Nanobody substitutions against a DUF2147 domain-containing protein

The target was a DUF2147 domain-containing protein from Hymenobacter, or possibly one domain of it. The site posed a mixed chemical problem. Arginines and a lysine (Arg76, Arg96, Arg116, Lys106) gave it positive charge, Glu74 and Glu104 added isolated negative charges, and a loop carrying Phe111, Leu113 and Val114 offered a greasy surface. A binder had to satisfy all three without placing like charges together.

Target sequence: MPAPLGVWADAQGETQVEFYYCGEQLCGRIVGLKEPKDENGRPRQDVHNPDPQRRAQPCLGLVVLQHLRYNPAEGRWDEGEIYDPENGRTYSCYVRQLAADRLEVKGYIGFALVGRAQVWTRVR

The binder was a nanobody, numbered sequentially along its chain.

Starting binder sequence: QVQLQESGGGLVQAGGSLRLSCAASGGTSSIYVMAWFRQAPGKAREFAAGIDVVDGSTDYEDSVKGRFTISRDNAKNTMYLQMNSLKPEDTAVYYCAADTYEDLDGPGDLDDFGYWGKGTQVTVSS

Backbone model:
């Protein structure tokens, strides 16, 4: 089961995500931020979370990808969810490794072929 | 810059067939997905069929499954939509769409593609 373990930077270089096994699934958590502090010098918080009780939690360490299951027919990790702390929204997602240092991360609503994909690059 | 050109639309009797083509040109090497959308008069543009350029997998909107077949000729950078058993409700402008990895701007544009053709009219008469 080839999984894209390790740390990957998003397309804009703003967030680094570490992929790891969470049981048989693949999960991802934020391990780096280009701007780790807010305007008051405090660690950035998940301020757009739809749950007001979670809005004070830090973005660093936040699990943003989960429930990904390997689909051997498609050669990718499917049926996952990706959470975007910049807008507080969760999308369906898949991830597919394109090369040793290139990872397709696609968020979508409805048909997987309709969403927009990003290419993340390996950090380590 | 990807450019898309549809052809093959027209008037056809119910029960008939049409084959649409979409020729892609320009920076086509980074296209990873192509699709057909359609827009009937007075309705929103809707996904009809799509094809993943990387692995060849396809998907269809329910009302066209079994009647429409999407395919792609990789050598010609051309996508096709074979439309069989056409019905009057298939009457629409059909748009070719494509997306590339180079045009990624994040997940915020999840219901749009980076490149669109001008559309080709399909009219199915009873």
């Amino acid at each position: 089961m080839p999984a894209p373990l390790g740390v990957w930077a998003d397309a804009q270089g703003e967030t680094q995500v570490e992929f790891y096994y969470c049981g048989e699934q693949l999960c991802g958590r934020i391990v780096g931020l280009k701007e780790p502090k807010d305007e008051n010098g405090r660690p950035r918080q998940d301020v757009h979370n739809p749950d007001p009780q979670r809005r004070a939690q830090p973005c660093l360490g936040l699990v943003v990808l989960q429930h990904l299951r390997y689909n051997p027919a498609e050669g990718r990790w499917d049926e996952g969810e990706i959470y975007d702390p910049e807008n507080g929204r969760t999308y369906s997602c898949y991830v597919r490794q394109l090369a040793a240092d290139r990872l397709e991360v696609k968020g979508y609503i409805g048909f997987a072929l309709v969403g927009r994909a990003q290419v993340w690059t390996r950090v380590r | 810059q990807v450019q898309l050109q549809e052809s093959g639309g027209g008037l056809v009797q119910a029960g008939g067939s049409l084959r649409l083509s979409c020729a892609a040109s320009g920076g086509t090497s980074s296209i990873y997905v192509m699709a057909w959308f359609r827009q009937a008069p007075g309705k929103a543009r809707e996904f009809a069929a799509g094809i993943d350029v990387v692995d060849g997998s396809t998907d269809y909107e329910d009302s066209v499954k079994g009647r429409f077949t999407i395919s792609r000729d990789n050598a010609k950078n051309t996508m096709y939509l074979q439309m069989n058993s056409l019905k009057p409700e298939d009457t629409a402008v059909y748009y070719c769409a494509a997306d590339t990895y180079e045009d990624l701007d994040g997940p915020g544009d999840l219901d749009d593609f980076g490149y669109w053709g001008k559309g080709t009219q399909v009219t199915v008469s009873s």

In the starting model, binder Asp52 and Asp55 formed salt bridges with target Arg96. Binder Phe37, Phe47 and Phe113 covered the greasy loop, and Tyr101 reached Glu104. Each mutant below was built on the template, meaning the best design so far. Nothing was tested at the bench: the structures and the effects on binding were all computed.

1. The substitutions Tyr101→Leu and Asp109→Ser, both in CDR3, gave a mutant far less likely to bind, by the model. The template was kept. Tyr101 had packed against target Leu98, Glu104, Ala117 and Val119 and hydrogen-bonded to Glu104; Asp109 had only grazed Arg116. The mutant settled into no reliable pose. Leucine cannot replace tyrosine's hydroxyl, which may have mattered beside Glu104, but the two changes were not separated.

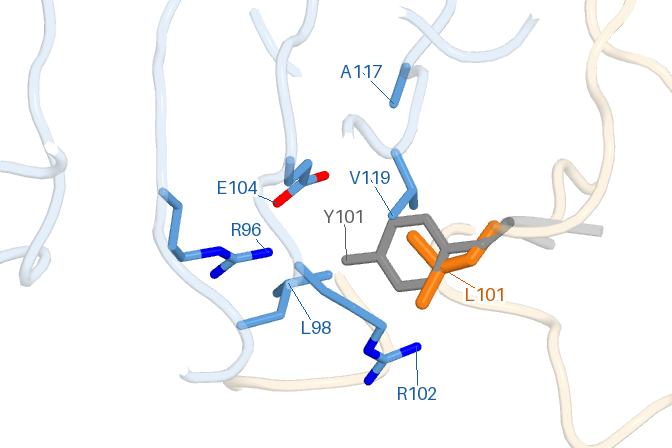
Close-up of Tyr101→Leu, with the old side chain gray, the new one orange and target residues including Leu98, Glu104 and Val119 blue. These views use one predicted model apiece and draw its polar contacts as dashes; the discussion ignores those that don't recur across predictions.

2. The mutant with Asp52→Phe in CDR2 and Asp105→Tyr in CDR3 was predicted to impair binding, and the template stayed as it was. Asp52 had formed a salt bridge with target Arg96, while Asp105 had lain lightly against Gln12 and Arg116. No dependable pose emerged for the pair. Both substitutions removed negative charge near arginines, a plausible but unseparated cause.

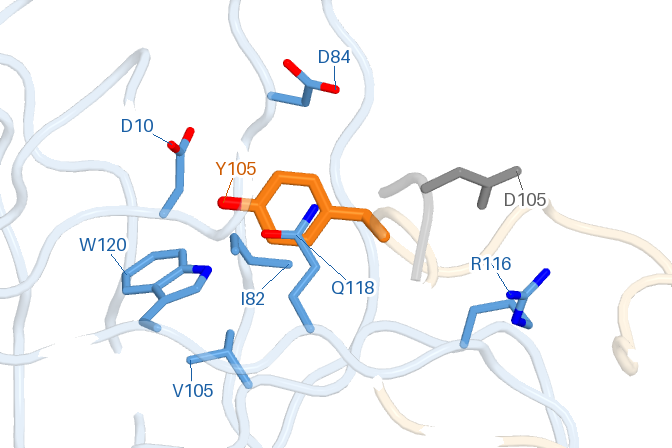
Close-up of Asp105→Tyr, the variant laid onto the earlier design's pose, with target residues including Asp10, Arg116 and Trp120.

3. Gly106→Arg, in CDR3, had a predicted effect close to neutral, so the template did not change. Gly106 had brushed target Gln12, Arg116 and Gln118. Arg106 made a backbone hydrogen bond to Arg116 but also brought like charge near it. Elsewhere, Leu104 exchanged packing on Ala117 for packing on Ala11, and Gly108 gained a backbone hydrogen bond to Arg116. Gains and costs may have roughly cancelled.

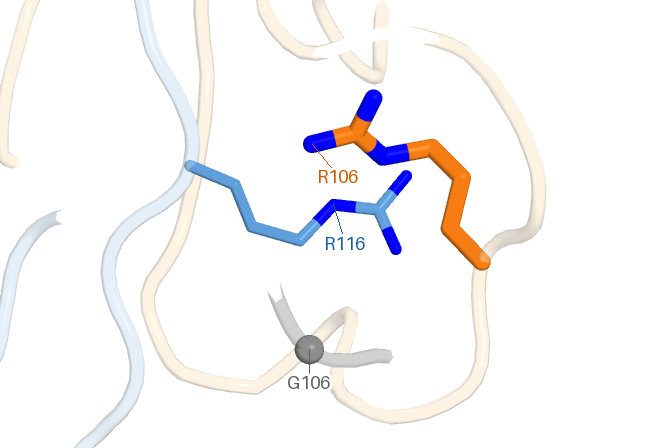
Close-up of Gly106→Arg, the old binder laid onto the new pose, with target Arg116.

4. Leu104→Asn and Leu110→Tyr, both in CDR3, were together predicted to improve binding, and both entered the template. Leu104 had packed on target Ala117 and Gln118; Asn104 instead made a backbone hydrogen bond to Gln12. Leu110 had packed broadly, from Tyr91 to Arg116, and paired with Gly115 through backbone. Tyr110 kept only Tyr91, Gly107 and Arg116. The listed contacts shrank overall, so they did not explain the gain, nor could it be assigned to either substitution.

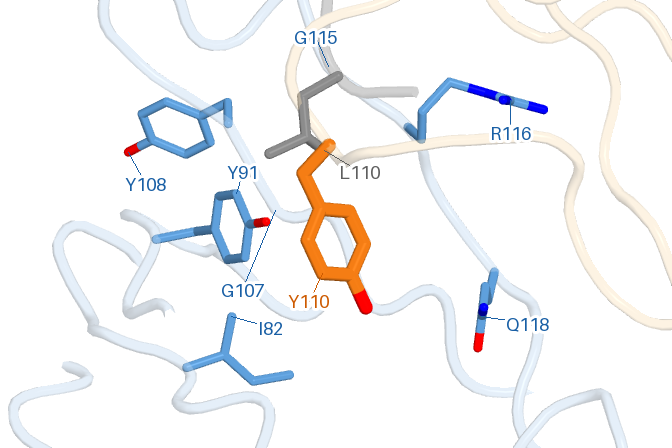
Close-up of Leu110→Tyr, with target residues including Tyr91, Gly107 and Arg116.

5. The next mutant combined Ser57→Thr in CDR2 with Asp103→Gly, Asp109→Trp and Tyr110→Arg in CDR3; its predicted effect was positive, and all four were carried forward. Asp109 had merely touched target Arg116, whereas Trp109 packed on Ile82, Tyr91, Val105, Lys106, Gly107 and Gln118. Arg110 paired with Arg116 through backbone despite the like charge, and Asp52 gained a salt bridge with Arg76. Thr57 and Gly103 made only light contacts. The large aromatic surface of Trp109 was a likely contributor, though no variant isolated it.

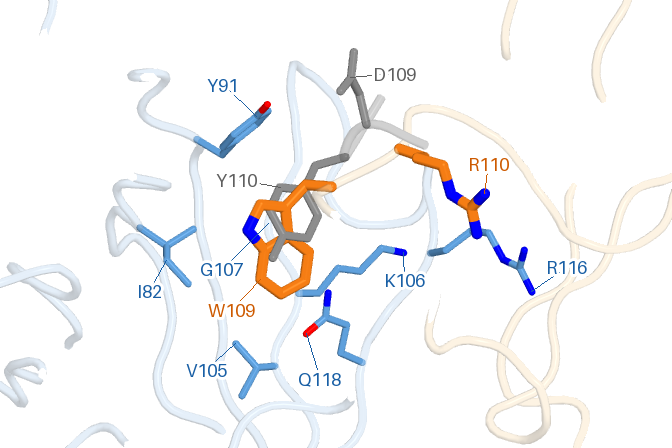
Close-up of Asp109→Trp and Tyr110→Arg, with target residues including Ile82, Tyr91, Lys106 and Arg116.

6. Pro107→Phe, in CDR3, was computed to be unfavorable, and the template was retained. Pro107 had only skimmed target Gln12, while Phe107 packed on Ile82, Asp84 and Trp120. Around it, however, Asp52 lost its salt bridge with Arg76, Tyr101 lost Leu98, and Gly108 lost a backbone hydrogen bond to Gln118. New local packing perhaps failed to repay those losses.

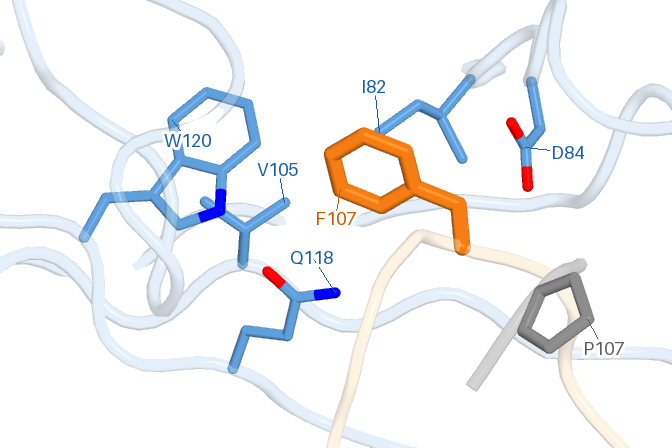
Close-up of Pro107→Phe, the old binder laid onto the new pose, with target residues including Ile82, Asp84 and Trp120.

7. With Asp55→Asn, in CDR2, the mutant was more likely to bind, by the model, and Asn55 joined the template. Asp55 had formed a salt bridge with target Arg96. Asn55 gave that up for a hydrogen bond to the backbone of Glu74, and neighboring Thr57 now packed on Glu74. Removing a negative charge close to an acidic residue probably helped; Asp52 remained available to the arginines.

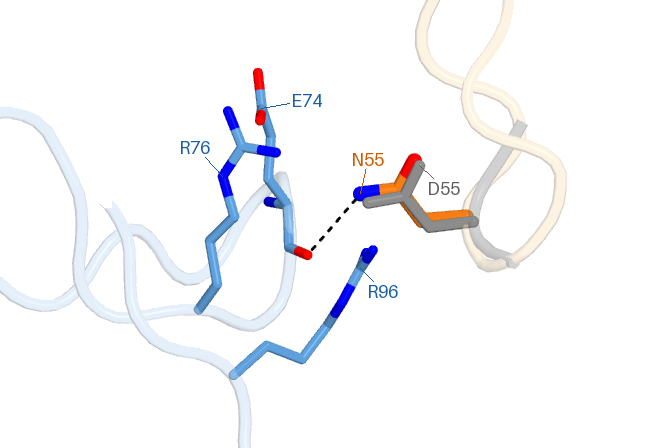
Close-up of Asp55→Asn, with target Glu74, Arg76 and Arg96.

8. Phe113→Leu, in CDR3, was predicted to improve binding, and the template took it up. Phe113 had packed on target Val114; Leu113 of the binder touched target Leu113, Val114, Gly115 and Arg116 only lightly. Phe47 gained packing on target Leu113, and Asn55 gained a hydrogen bond to Glu74, while Asp99 lost its salt bridge with Arg116. The smaller greasy side chain may have suited this crowded loop better, though the contacts gave only partial support.

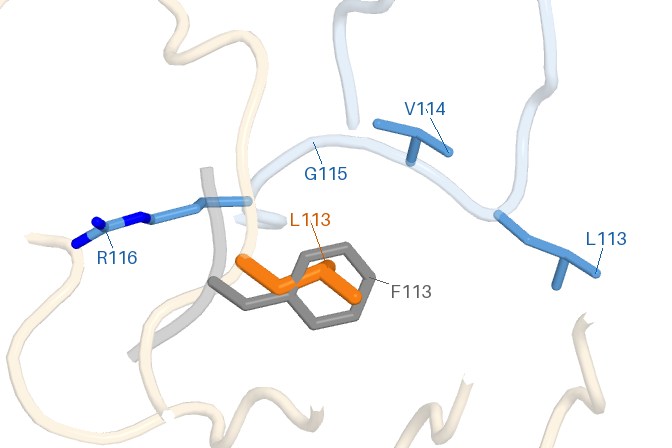
Close-up of Phe113→Leu, with target Leu113, Val114, Gly115 and Arg116.

9. A mutant carrying Gly50→Glu in CDR2 and Gly106→Lys, Leu113→Gln and Gly114→Pro in CDR3 had a strongly negative predicted effect. The template stood. All four original residues had made only slight contacts, with binder Gly50 and Leu113 near target Leu113, and Gly106 and Gly114 near Arg116. The model found no trustworthy pose. Polar or charged groups beside a greasy loop were one possible cause, but the combination hid which substitution did the harm.

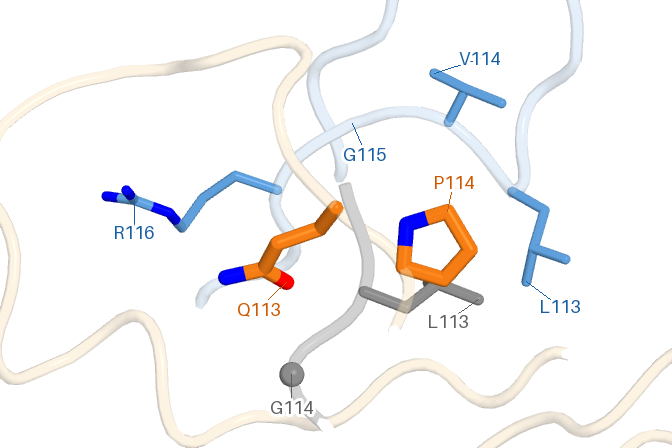
Close-up of Leu113→Gln and Gly114→Pro, with target Leu113, Val114, Gly115 and Arg116.

10. Val54→Ser, in CDR2, was predicted to impair binding, leaving the template unaltered. Val54 had packed on target Arg96; Ser54 hydrogen-bonded to it instead. Phe47 also lost its packing on target Leu113, although Asp52 no longer sat close to like-charged Glu74. The smaller serine presumably offered less surface to the arginine, and one hydrogen bond did not make up for it.

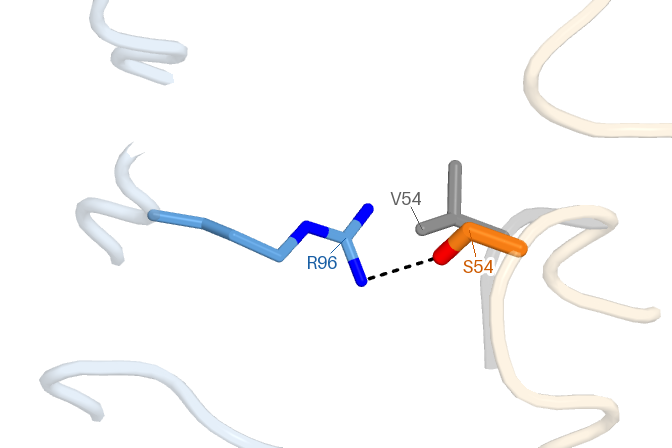
Close-up of Val54→Ser, with target Arg96.

11. Thr57→Lys, in CDR2, left predicted binding about level, and the template kept Thr57. Threonine had both packed on and hydrogen-bonded to target Glu74; Lys57 retained the packing but not the hydrogen bond. Lysine's positive charge suited an acidic neighbor in principle, which might have offset the loss.

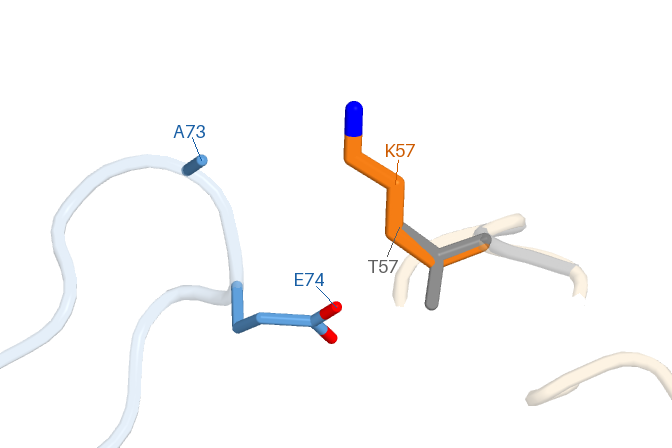
Close-up of Thr57→Lys, with target Ala73 and Glu74.

12. Asn55→Leu in CDR2, together with Asp99→Pro, Asp111→Leu and Leu113→Pro in CDR3, made a mutant computed to be highly unfavorable; the template was unchanged. Asn55 had hydrogen-bonded to target Glu74, and Asp99 had packed on Arg116. Asp111 and Leu113 had made light loop contacts. With no convincing pose, the new contacts could not be read. Leucine cannot hydrogen-bond through its side chain as Asn55 did, but blame could not be divided among the four.

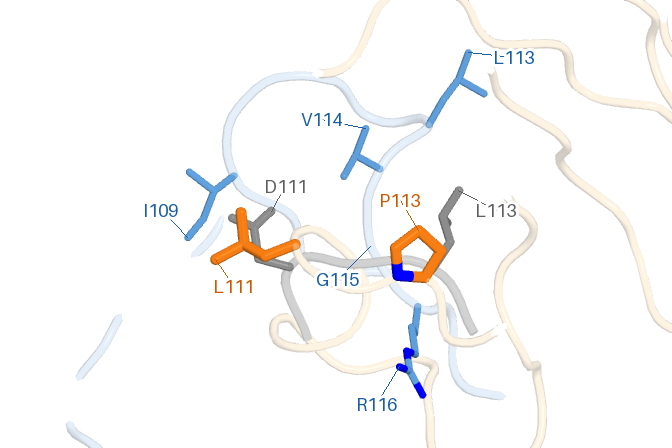
Close-up of Asp111→Leu and Leu113→Pro, the variant laid onto the earlier design's pose, with target residues including Ile109, Val114 and Arg116.

13. For Asp112→Glu, in CDR3, the predicted effect was negative, and Asp112 stayed in the template. Asp112 had paired with target Gly115 through backbone and formed a salt bridge with Arg116. Glu112 only touched both residues. Asp99 recovered a salt bridge with Arg116, and Asn104 gained contacts with Arg116 and Ala117, yet these did not compensate. The charge was unchanged, so the longer side chain was the likelier problem.

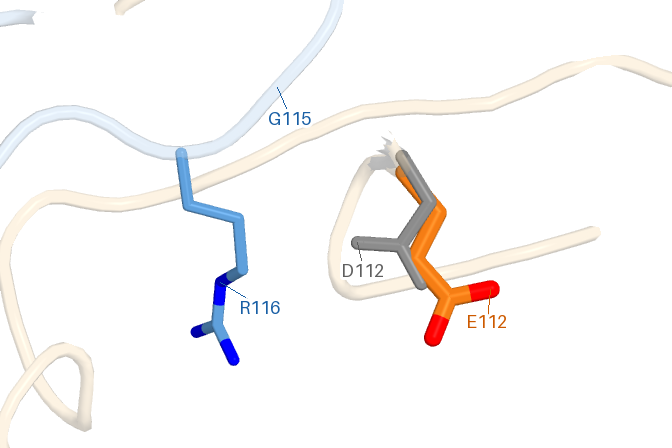
Close-up of Asp112→Glu, with target Gly115 and Arg116.

14. Tyr101→Val, in CDR3, made the mutant much less likely to bind, by the model, and was not adopted. Tyr101 had packed on target Leu98, Glu104 and Val119 and hydrogen-bonded to Glu104. The variant yielded no credible pose. Valine lacks both the aromatic ring and the hydroxyl, and here no other substitution shared the blame.

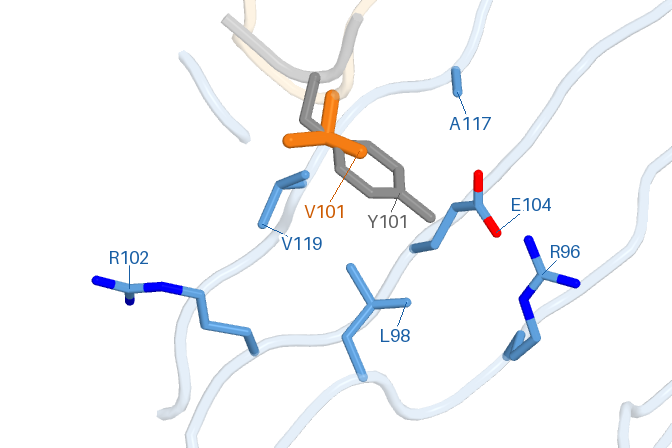
Close-up of Tyr101→Val, with target residues including Leu98, Glu104 and Val119.

15. Asp52→Thr in CDR2, with Tyr101→Phe, Trp109→Tyr and Asp112→Asn in CDR3, was predicted to impair binding severely, and the template remained in place. Asp52 had bridged to target Arg76 and Arg96, Tyr101 had bonded to Glu104, Trp109 had packed widely around Tyr91 and Lys106, and Asp112 had bridged to Arg116. No firm pose replaced these. Two acids facing arginines were lost at once, a probable but unisolated cause.

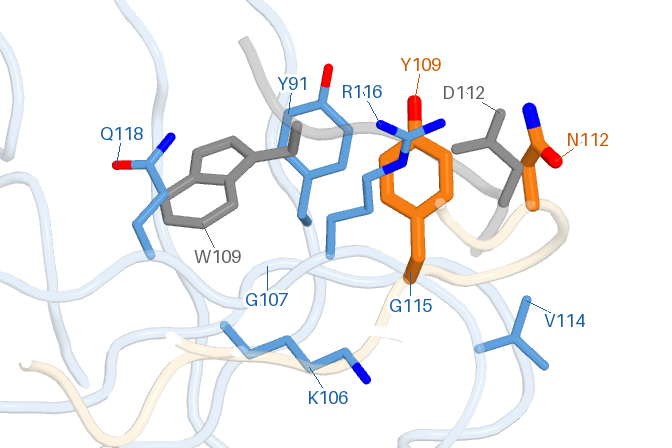
Close-up of Trp109→Tyr and Asp112→Asn, the variant laid onto the earlier design's pose, with target residues including Tyr91, Lys106 and Arg116.

16. Gly114→Trp, in CDR3, was computed to be strongly unfavorable, so Gly114 was kept. Glycine had just touched target Arg116; Trp114 packed on Leu113, Val114 and Gly115 and hydrogen-bonded to the Gly115 backbone. Meanwhile Phe47 lost target Leu113, and Asn104 lost its hydrogen bond to the Ala117 backbone. The bulk may have disturbed neighboring contacts, although the contact changes alone did not account for so large a drop.

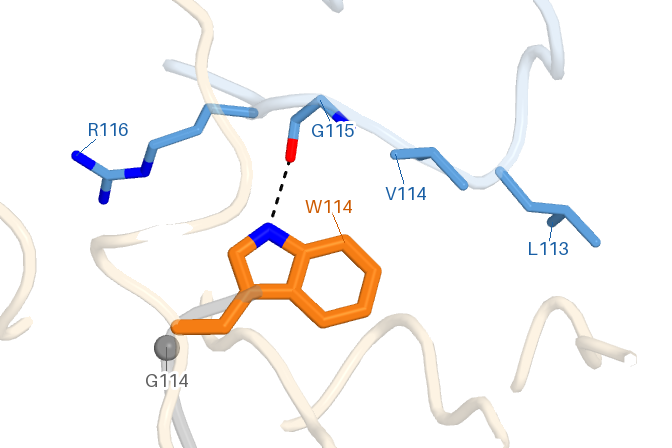
Close-up of Gly114→Trp, with target Leu113, Val114, Gly115 and Arg116.

The best design overall was therefore the template as it stood after mutant 8. It carried Asn55, Thr57, Gly103, Asn104, Trp109, Arg110 and Leu113, and was predicted to bind far better than the starting binder.

Final binder sequence: QVQLQESGGGLVQAGGSLRLSCAASGGTSSIYVMAWFRQAPGKAREFAAGIDVVNGTTDYEDSVKGRFTISRDNAKNTMYLQMNSLKPEDTAVYYCAADTYEGNDGPGWRDDLGYWGKGTQVTVSS

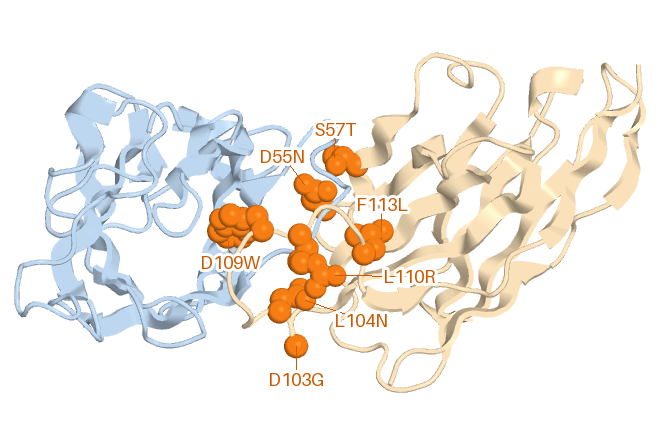
The whole final complex, with the target pale blue, the binder pale orange and the side chains that differ from the start shown as orange spheres.

What this target wants from a binder, as far as the predictions show, is charge matched locally and bulk placed selectively. They favor Tyr101 against Leu98, Glu104 and Val119; valine alone was severely unfavorable there, and leucine and phenylalanine appeared only in failed combinations. They favor acids facing the arginines: Asp112 at Arg116, where even glutamate was worse, and, less certainly, Asp52 at Arg76 and Arg96. Near Glu74, a neutral hydrogen-bonding Asn55 was preferred to aspartate, while position 57 accepted threonine or lysine. Val54 was better than serine against Arg96.

A broad aromatic at position 109 looks useful over Tyr91 and Lys106, though Trp109 arrived with other changes. The gains involving Asn104 and Arg110 are likewise shared. At the greasy loop, Leu113 was preferred to phenylalanine, with Phe47 packing nearby. The predictions advise against a bulky Trp114 or Phe107, even where either adds contacts, and against judging a substitution by its own new contacts without checking what its neighbors lose.